# Shaping an antibody Fv against axonemal dynein heavy chain 6

The target was axonemal dynein heavy chain 6 from *Mizuhopecten yessoensis*.

Target sequence: MDKVKKSDLVELKALNAPPQDVKEILAATMTLLGKENARDYRTAKRELGSSTFLKTLSTFDVDSVSVEAAKKANEYIQGITVESVRKVSGASVSMFCWVQDVISQTEQIVIDFRAT

Starting Fv, with its heavy and light chains each numbered sequentially: VH: QVQLQQSDAELVKPGASVKISCKASGYKFTYYNMHWVKQKPEQGLEWIGYIRPSNGYTKYNEKFKGKATLTADKSSSTAYMQLNSLTSEDSAVYFCKMGRYPYWGQGTTLTVSS VL: DIVMTQSQKFMSTSLGNRVSVTCKASQNVGNNLAWFQQKPGQSPKTLIYSVSYRASGVPDRFTGSGSGTDFTLTINNVQSEDLAEYFCQQHRSTPWTFGGGTKLEIK

Backbone model:
Amino acid sequence: MDKVKKSDLVELKALNAPPQDVKEILAATMTLLGKENARDYRTAKRELGSSTFLKTLSTFDVDSVSVEAAKKANEYIQGITVESVRKVSGASVSMFCWVQDVISQTEQIVIDFRAT
Amino acid sequence: QVQLQQSDAELVKPGASVKISCKASGYKFTYYNMHWVKQKPEQGLEWIGYIRPSNGYTKYNEKFKGKATLTADKSSSTAYMQLNSLTSEDSAVYFCKMGRYPYWGQGTTLTVSS
Amino acid sequence: DIVMTQSQKFMSTSLGNRVSVTCKASQNVGNNLAWFQQKPGQSPKTLIYSVSYRASGVPDRFTGSGSGTDFTLTINNVQSEDLAEYFCQQHRSTPWTFGGGTKLEIK
């Protein structure tokens, strides 16, 4: 399982005008982390600059993710594939996989819960 | 059918240690975290921590660091919680819980009597 | 730690009535709020996850609402088997924290 690496974060942070798919992946990441204003790229930029961000991702508590957060994150990445991400930003591939892993784990909730 | 079967009630003396088990069945044990919760009659519910059975990663409520040690045995699909240096404040019912999913163990009553 | 407060410690009602159990968080937990039912001598039973997602096997007369800091569990058409204690829990961040509980009595 590939982890998000420090070099990936450095490359992501260096983007002046990230492609839309990269912005959507970052918005999904911020949503899963429970950040305020998750769609605002400034939120992601601030988090990417944090010295603890890698640790935050690697020790992320998936059991704290709400069904609504996972659904919203999935909407943001709809239509994005690993292949399409690699063409735009190789550094974003690991973060995209992290997002997909978290969302995948949340889908089991649909089996055991129903929306009211 | 998901089931979490906990070990029997324990009566122990102050200063001892105890190891409570939670045997899981009906799902892939290594795919989900196992959480532990303490309940005292007058003080409600407290989250102790979780273990990720696939790799042994643990996260603890700061209040329980040094008191509780969480382990898991993948071959038996069993999670364990060891409580050390027991005092009367440790007397409670302890539950295991499968992550954020609606599956709880039946509870293990621990009585620490002087 | 996020403090969860259930200001009503006890509630009494009659069969068929509608009751609302409230829960307040000390800070914004978004939609990361669960509800549990516990009967004497039993383990907690998950009723609702993420504010409004009812667990399998839970009657549809149990509904959850709210967001941010103020949350409500509503029990419509109260039945005798609803005699229990009800707890909220935030699942925004660890440590997970629980409300003090609300005991529902049925006259």

All structures were predicted, and each outcome came from comparing modelled interfaces, with nothing measured.

## Loops facing target Thr59 to Ser66

Trial 1 changed heavy tyrosine 57 to leucine, and computed binding went down. In CDR-H2, the tyrosine had rested against target Thr59, whereas the leucine variant could not be placed reliably on the target. The broad ring may have offered support that a smaller, branched side chain could not. The starting design remained the reference, the best design so far and the basis for the next trial.

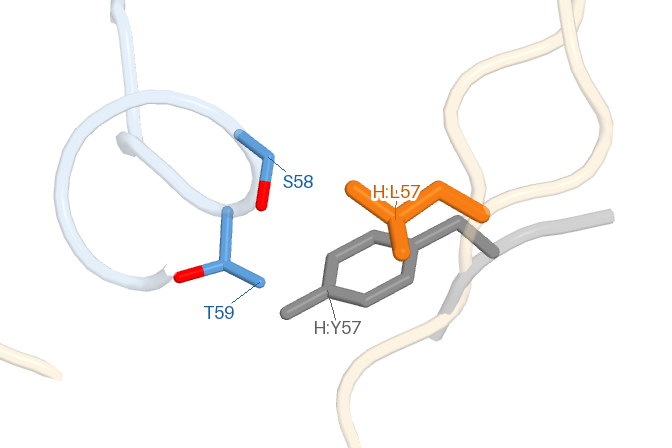
Heavy tyrosine 57 (gray) to leucine (orange), with target Ser58 and Thr59 in blue. Only one of the repeated predictions is pictured each time, with dashes for its possible hydrogen bonds; some don't hold up in repeat predictions, and the text doesn't count them.

Trial 2, light histidine 91 to phenylalanine, brought a predicted gain. This CDR-L3 residue had touched target Ser66 and hydrogen-bonded through its backbone to target Ser64. Phenylalanine lay against both serines, suggesting that a nonpolar ring fitted this surface better. Elsewhere, target Asp61 gained a hydrogen bond from heavy Tyr50 and a salt bridge from heavy Lys59, while light Asn32 lost its bond to the target Ser66 backbone. The variant became the reference.

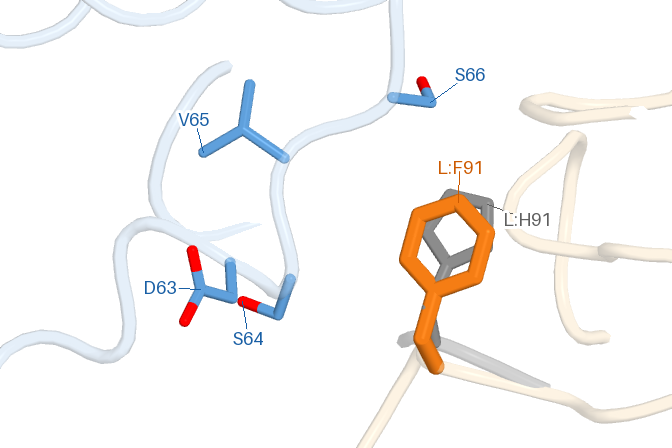
Light histidine 91 to phenylalanine, beside target Asp63 through Ser66.

Trial 3 combined heavy tyrosine 50 to proline, heavy glycine 99 to glutamate, heavy tyrosine 101 to glutamine and light serine 50 to arginine. The predicted loss was large, and no dependable pose emerged. In the reference, heavy Tyr50 had bonded to target Asp61, heavy Tyr101 had covered target Gln108, Ile109 and Asp112, and light Ser50 had nestled against target Ser66 and Val67. Lost ring contacts, crowding by arginine or a glutamate near target Asp63 could each have been responsible.

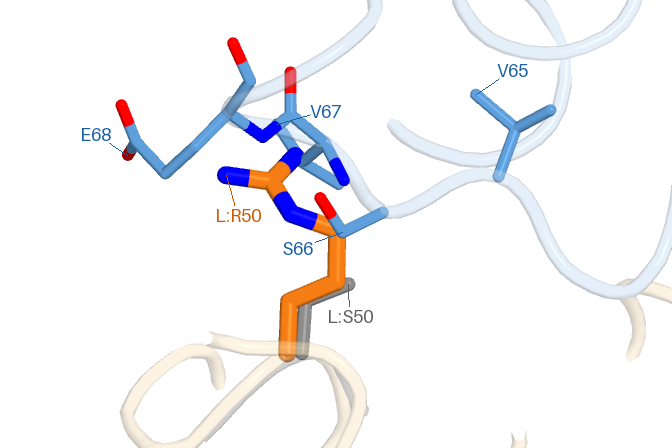
Light serine 50 to arginine, overlaid on the earlier design's pose near target Val65 through Glu68.

## Around target Asp63 and the Ser104 to Phe113 stretch

Trial 4 paired heavy tyrosine 31 to lysine with heavy arginine 100 to lysine, and the modelled interaction got stronger. In CDR-H1, Lys31 reached the backbone of target Ser104, where tyrosine had made no lasting contact. In CDR-H3, Lys100 kept arginine's bond to the target Val62 backbone and stayed against Asp63 and Ile109, but gave up the Asp63 salt bridge and bonds to Val65 and Thr106. These mixed changes did not clearly explain the gain, and neither replacement could be credited alone. Both were carried forward.

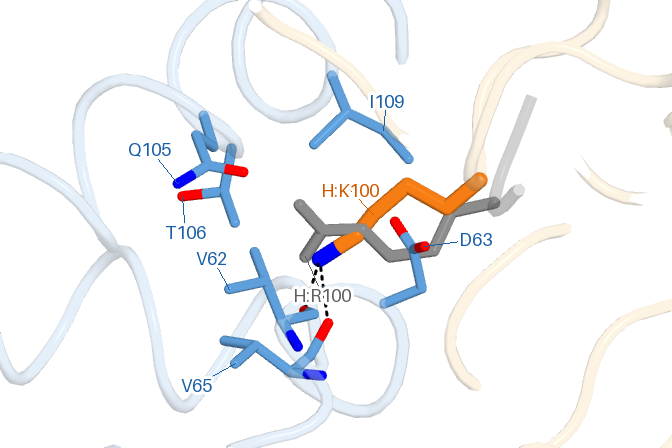
Heavy arginine 100 to lysine, among target Val62, Asp63, Val65, Thr106 and Ile109.

In trial 5, heavy tyrosine 32 to phenylalanine left computed binding about the same. The CDR-H1 ring still leaned on target Gln105 and now also met Gln108, so the hydroxyl seemed to contribute little. The reference kept its tyrosine.

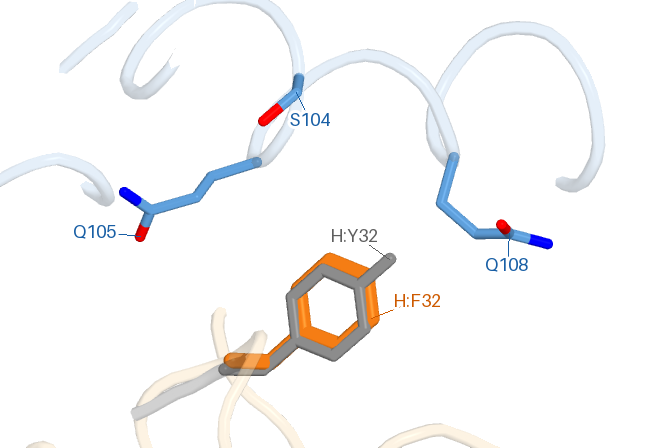
Heavy tyrosine 32 to phenylalanine, near target Ser104, Gln105 and Gln108.

Trial 6 changed heavy asparagine 33 to arginine, heavy tyrosine 50 to serine, light alanine 55 to threonine and light serine 56 to leucine. This was a poorer predicted binder and was set aside. Heavy Arg33 traded a hydrogen bond to target Asp63 for a salt bridge to Asp61, but heavy Ser50 no longer reached that aspartate, and heavy Lys59 lost its own bridge to it. Light Thr55 stayed on target Phe113, while light Leu56 met target Ala115 and Thr116 and lost the backbone bond to Asp112. Together, the losses apparently outweighed the new contacts.

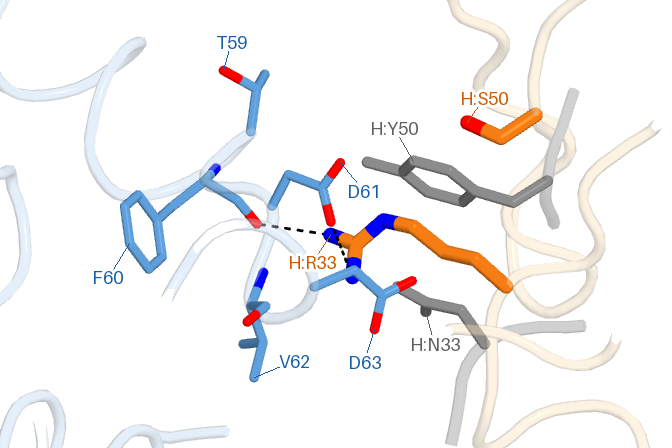
Heavy asparagine 33 to arginine and heavy tyrosine 50 to serine, facing target Thr59 through Asp63.

Trial 7, light alanine 55 to glycine, gave no clear predicted change. Removing this CDR-L2 methyl group ended its contact with target Phe113, while heavy Arg52 gained a bond to the target Ser58 backbone. The methyl was probably a minor part of the surface around Phe113. Alanine stayed in the reference.

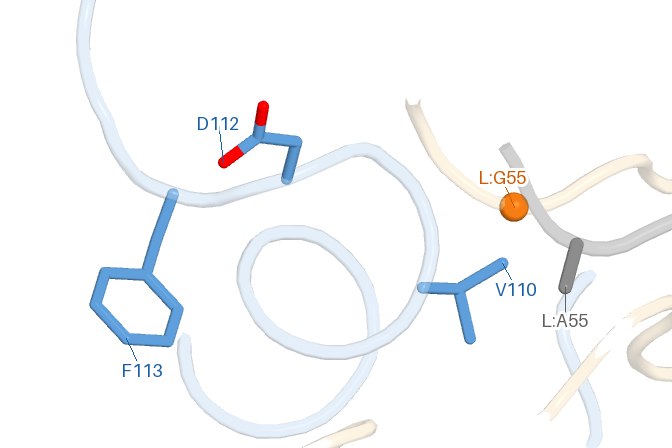
Light alanine 55 to glycine, beside target Val110, Asp112 and Phe113.

Trial 8 changed heavy lysine 100 to glutamate, and computed binding fell steeply. Lysine had donated a hydrogen bond to the target Val62 backbone and lain against Asp63 and Ile109. The variant's placement was too uncertain to assign contacts. A likely cause was the reversed charge, since glutamate would face an aspartate and backbone oxygens with no side-chain hydrogen to donate. Lysine was retained.

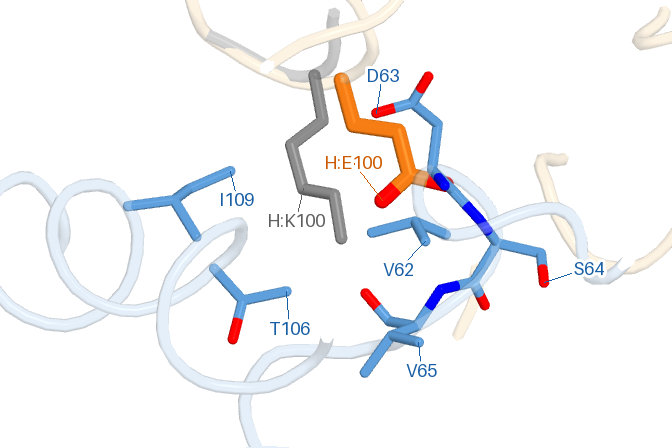
Heavy lysine 100 to glutamate, overlaid on the earlier design's pose near target Val62, Asp63 and Ile109.

Trial 9 combined heavy tyrosine 101 to leucine, light valine 29 to isoleucine, light asparagine 31 to glutamate and light tryptophan 96 to lysine. The result was superior by the score, and all four entered the reference. Heavy Leu101 preserved contact with target Gln108 and Ile109 without tyrosine's bond to the Ile109 backbone. Light position 29 stayed out of contact, and light Glu31 only grazed target Ser66 and Glu68, where asparagine had bonded to Glu68.

Light Lys96 exchanged tryptophan's contacts with target Asp61, Asp63 and Ser64 for a salt bridge to Asp61, which in turn lost its bond to heavy Tyr50 and its bridge to heavy Lys59. The new charge pair was a plausible contributor, although this trial did not isolate it.

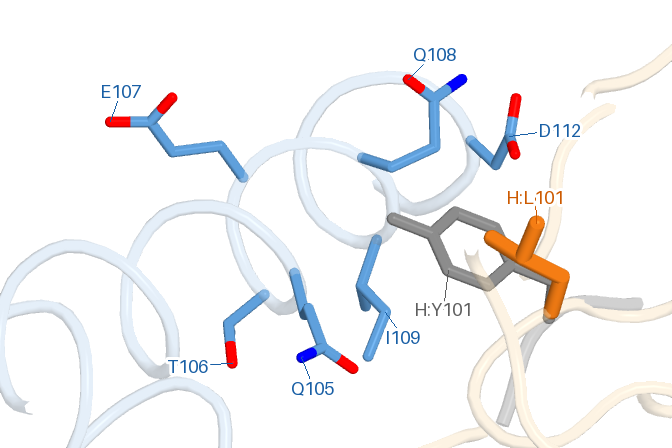
Heavy tyrosine 101 to leucine, near target Gln105, Gln108, Ile109 and Asp112.

## From CDR-H2 across to CDR-L2

Trial 10, heavy asparagine 55 to aspartate, produced a better predicted binder, which became the reference. Neither residue at this CDR-H2 position made a stable contact with the target, so the contacts did not explain the gain.

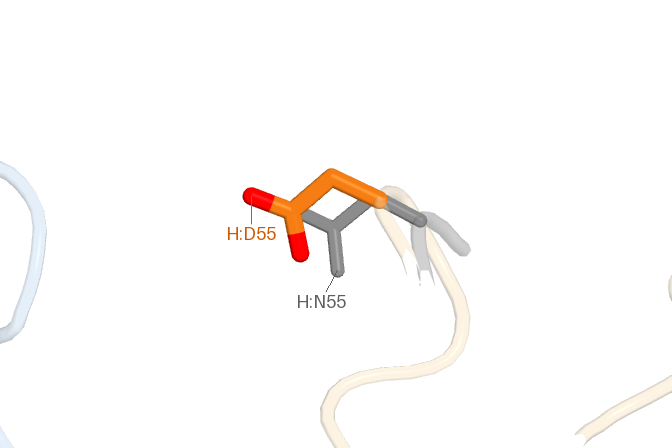
Heavy asparagine 55 to aspartate, with no target residue close enough to draw.

Trial 11 changed heavy lysine 31 to glycine, heavy lysine 100 to arginine, light asparagine 32 to serine and light serine 93 to threonine. The modelled interaction was about as strong as before, and the reference stood. Heavy Lys31 had by then only skimmed the target, as glycine did. Heavy Arg100 bonded to the target Gln105 backbone in place of lysine's bonds to Val62, Val65 and Thr106. Light Ser32 preserved a bond to the target Ser64 backbone, and light position 93 remained unengaged. Either positive side chain thus seemed acceptable at heavy position 100, though opposing effects could have cancelled.

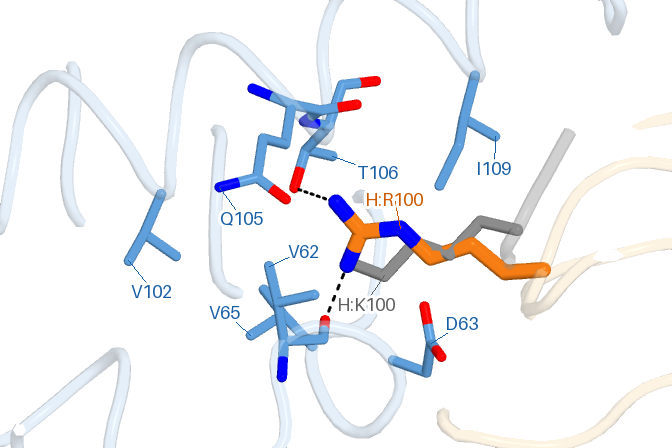
Heavy lysine 100 to arginine, among target Val62, Asp63, Gln105 and Ile109.

Trial 12 joined heavy tyrosine 32 to phenylalanine with heavy histidine 35 to serine, light tyrosine 53 to valine and light threonine 94 to leucine. It was far inferior by the score and was dropped. Heavy Phe32 and light Leu94 behaved like their predecessors, but heavy Ser35 lost histidine's hydrogen bond to target Asp63. Light Val53 still met target Val67 and Phe113, yet lacked tyrosine's reach to Arg114 and Ala115 and its bonds to Glu68 and Lys71. Neighboring light Ser52 also lost its bonds to target Thr116. The shorter side chains at heavy 35 and light 53 were the likeliest causes, in unknown proportions.

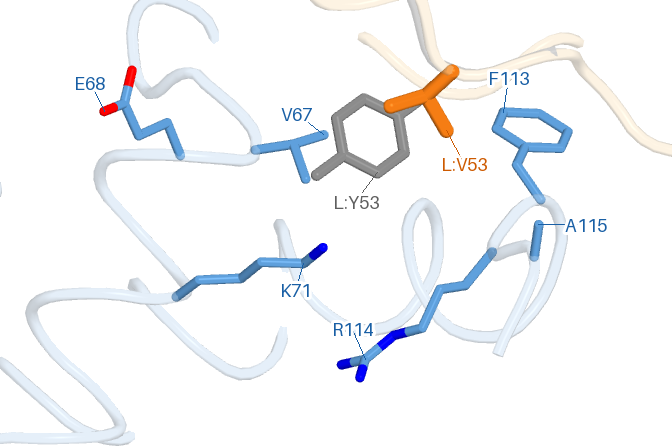
Light tyrosine 53 to valine, with target Val67, Glu68, Lys71 and Phe113 through Ala115.

## CDR-L3, CDR-L1 and target Asp61 to Glu68

With light lysine 96 to tyrosine in trial 13, the modelled interaction got weaker. Tyrosine touched target Asp61 and hydrogen-bonded to it, but could not form lysine's salt bridge. Heavy Tyr32 also lost contact with target Gln105, and light Tyr53 with target Phe113. The comparison suggested that a positive charge suited this site better than a neutral donor, and lysine stayed.

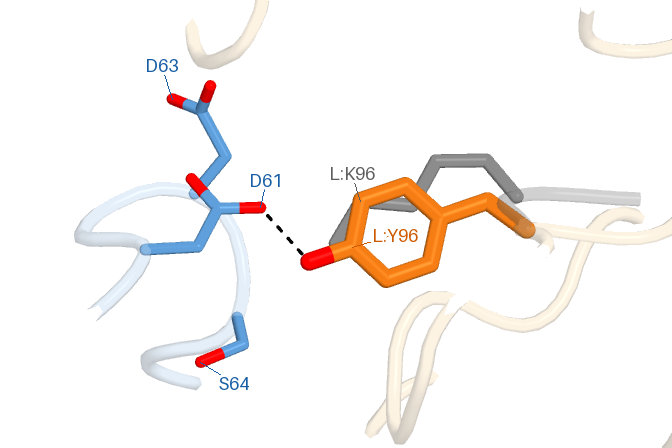
Light lysine 96 to tyrosine, facing target Asp61, Asp63 and Ser64.

Trial 14 changed light asparagine 32 to glutamine, and computed binding held roughly level. The longer amide bonded to the target Ser64 backbone just as asparagine and serine had, so this CDR-L1 site appeared to accept polar side chains of several lengths. The reference was unchanged.

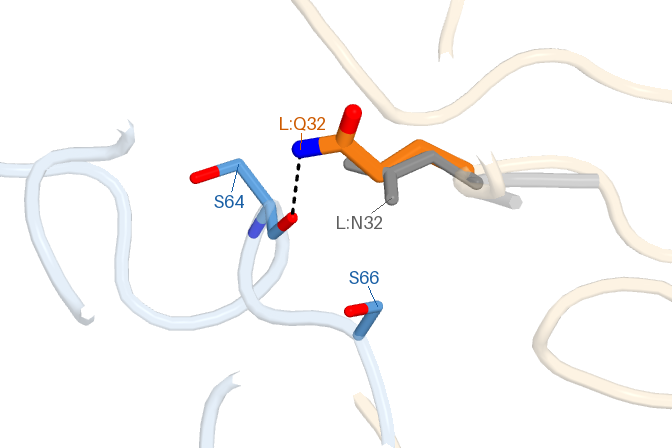
Light asparagine 32 to glutamine, beside target Ser64 and Ser66.

Trial 15, light arginine 92 to lysine, yielded neither a clear predicted gain nor a loss. Arginine had merely brushed target Gly34 and Ser64, and lysine brushed only Ser64. With the charge preserved and so little contact at stake, there was probably little to alter. Arginine was kept.

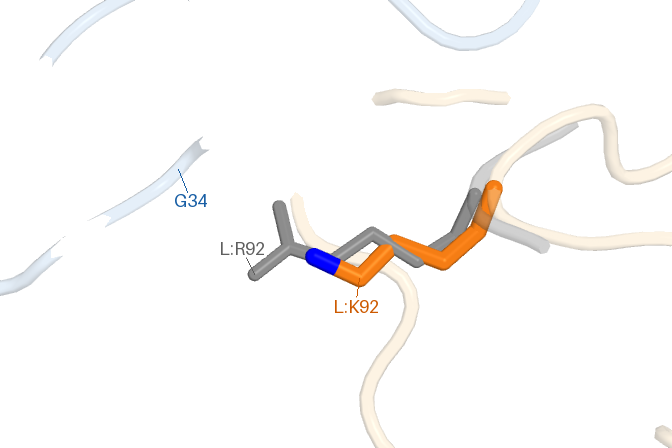
Light arginine 92 to lysine, near target Gly34.

Trial 16 paired heavy asparagine 33 to threonine with light glutamate 31 to asparagine, for a predicted loss. Heavy Thr33 maintained the hydrogen bond to target Asp63. Light Glu31 had by then been bonding to target Ser66 and resting on Glu68, whereas asparagine only skimmed Glu68, and light Tyr53 lost its bond to that residue. The contacts pointed toward the light replacement, but neither was tested alone, and neither was kept.

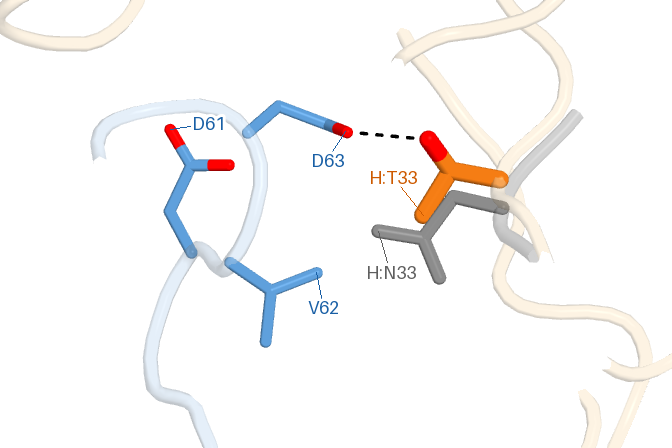
Heavy asparagine 33 to threonine, beside target Asp61, Val62 and Asp63.

## The whole interface

The best design overall came from trial 10 and was a far better predicted binder than the start, with a confidently modelled interface. It carried heavy Lys31, Asp55, Lys100 and Leu101, and light Ile29, Glu31, Phe91 and Lys96.

Final sequence: VH: QVQLQQSDAELVKPGASVKISCKASGYKFTKYNMHWVKQKPEQGLEWIGYIRPSDGYTKYNEKFKGKATLTADKSSSTAYMQLNSLTSEDSAVYFCKMGKLPYWGQGTTLTVSS VL: DIVMTQSQKFMSTSLGNRVSVTCKASQNIGENLAWFQQKPGQSPKTLIYSVSYRASGVPDRFTGSGSGTDFTLTINNVQSEDLAEYFCQQFRSTPKTFGGGTKLEIK

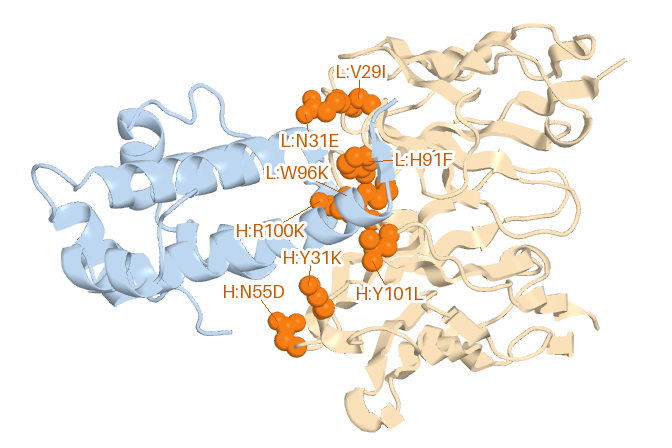
The final complex, with the target pale blue, the binder pale orange and side chains that differ from the start as orange spheres.

The predictions favored positive charges and hydrogen-bond donors around target Asp61 and Asp63: lysine at light 96, lysine or perhaps arginine at heavy 100, and heavy Asn33 and His35. They favored aromatic rings at heavy 57, against target Thr59, and at light 91, where phenylalanine covered target Ser64 and Ser66. Leucine at heavy 101 sufficed against target Gln108 and Ile109. Light Tyr49 and Tyr53 covered the hydrophobic target residues Val67 and Phe113, while the CDR-L2 backbone paired with target Asp112, Arg114 and Thr116. Aspartate was preferred at heavy 55 for no evident reason, and glutamate more tentatively at light 31.

Conservative replacements at heavy 32 and light 32, 55 and 92 made little computed difference. The predictions disfavored glutamate at heavy 100, leucine at heavy 57 and tyrosine in place of light Lys96, as well as combinations that removed heavy Tyr50 or shortened both heavy His35 and light Tyr53.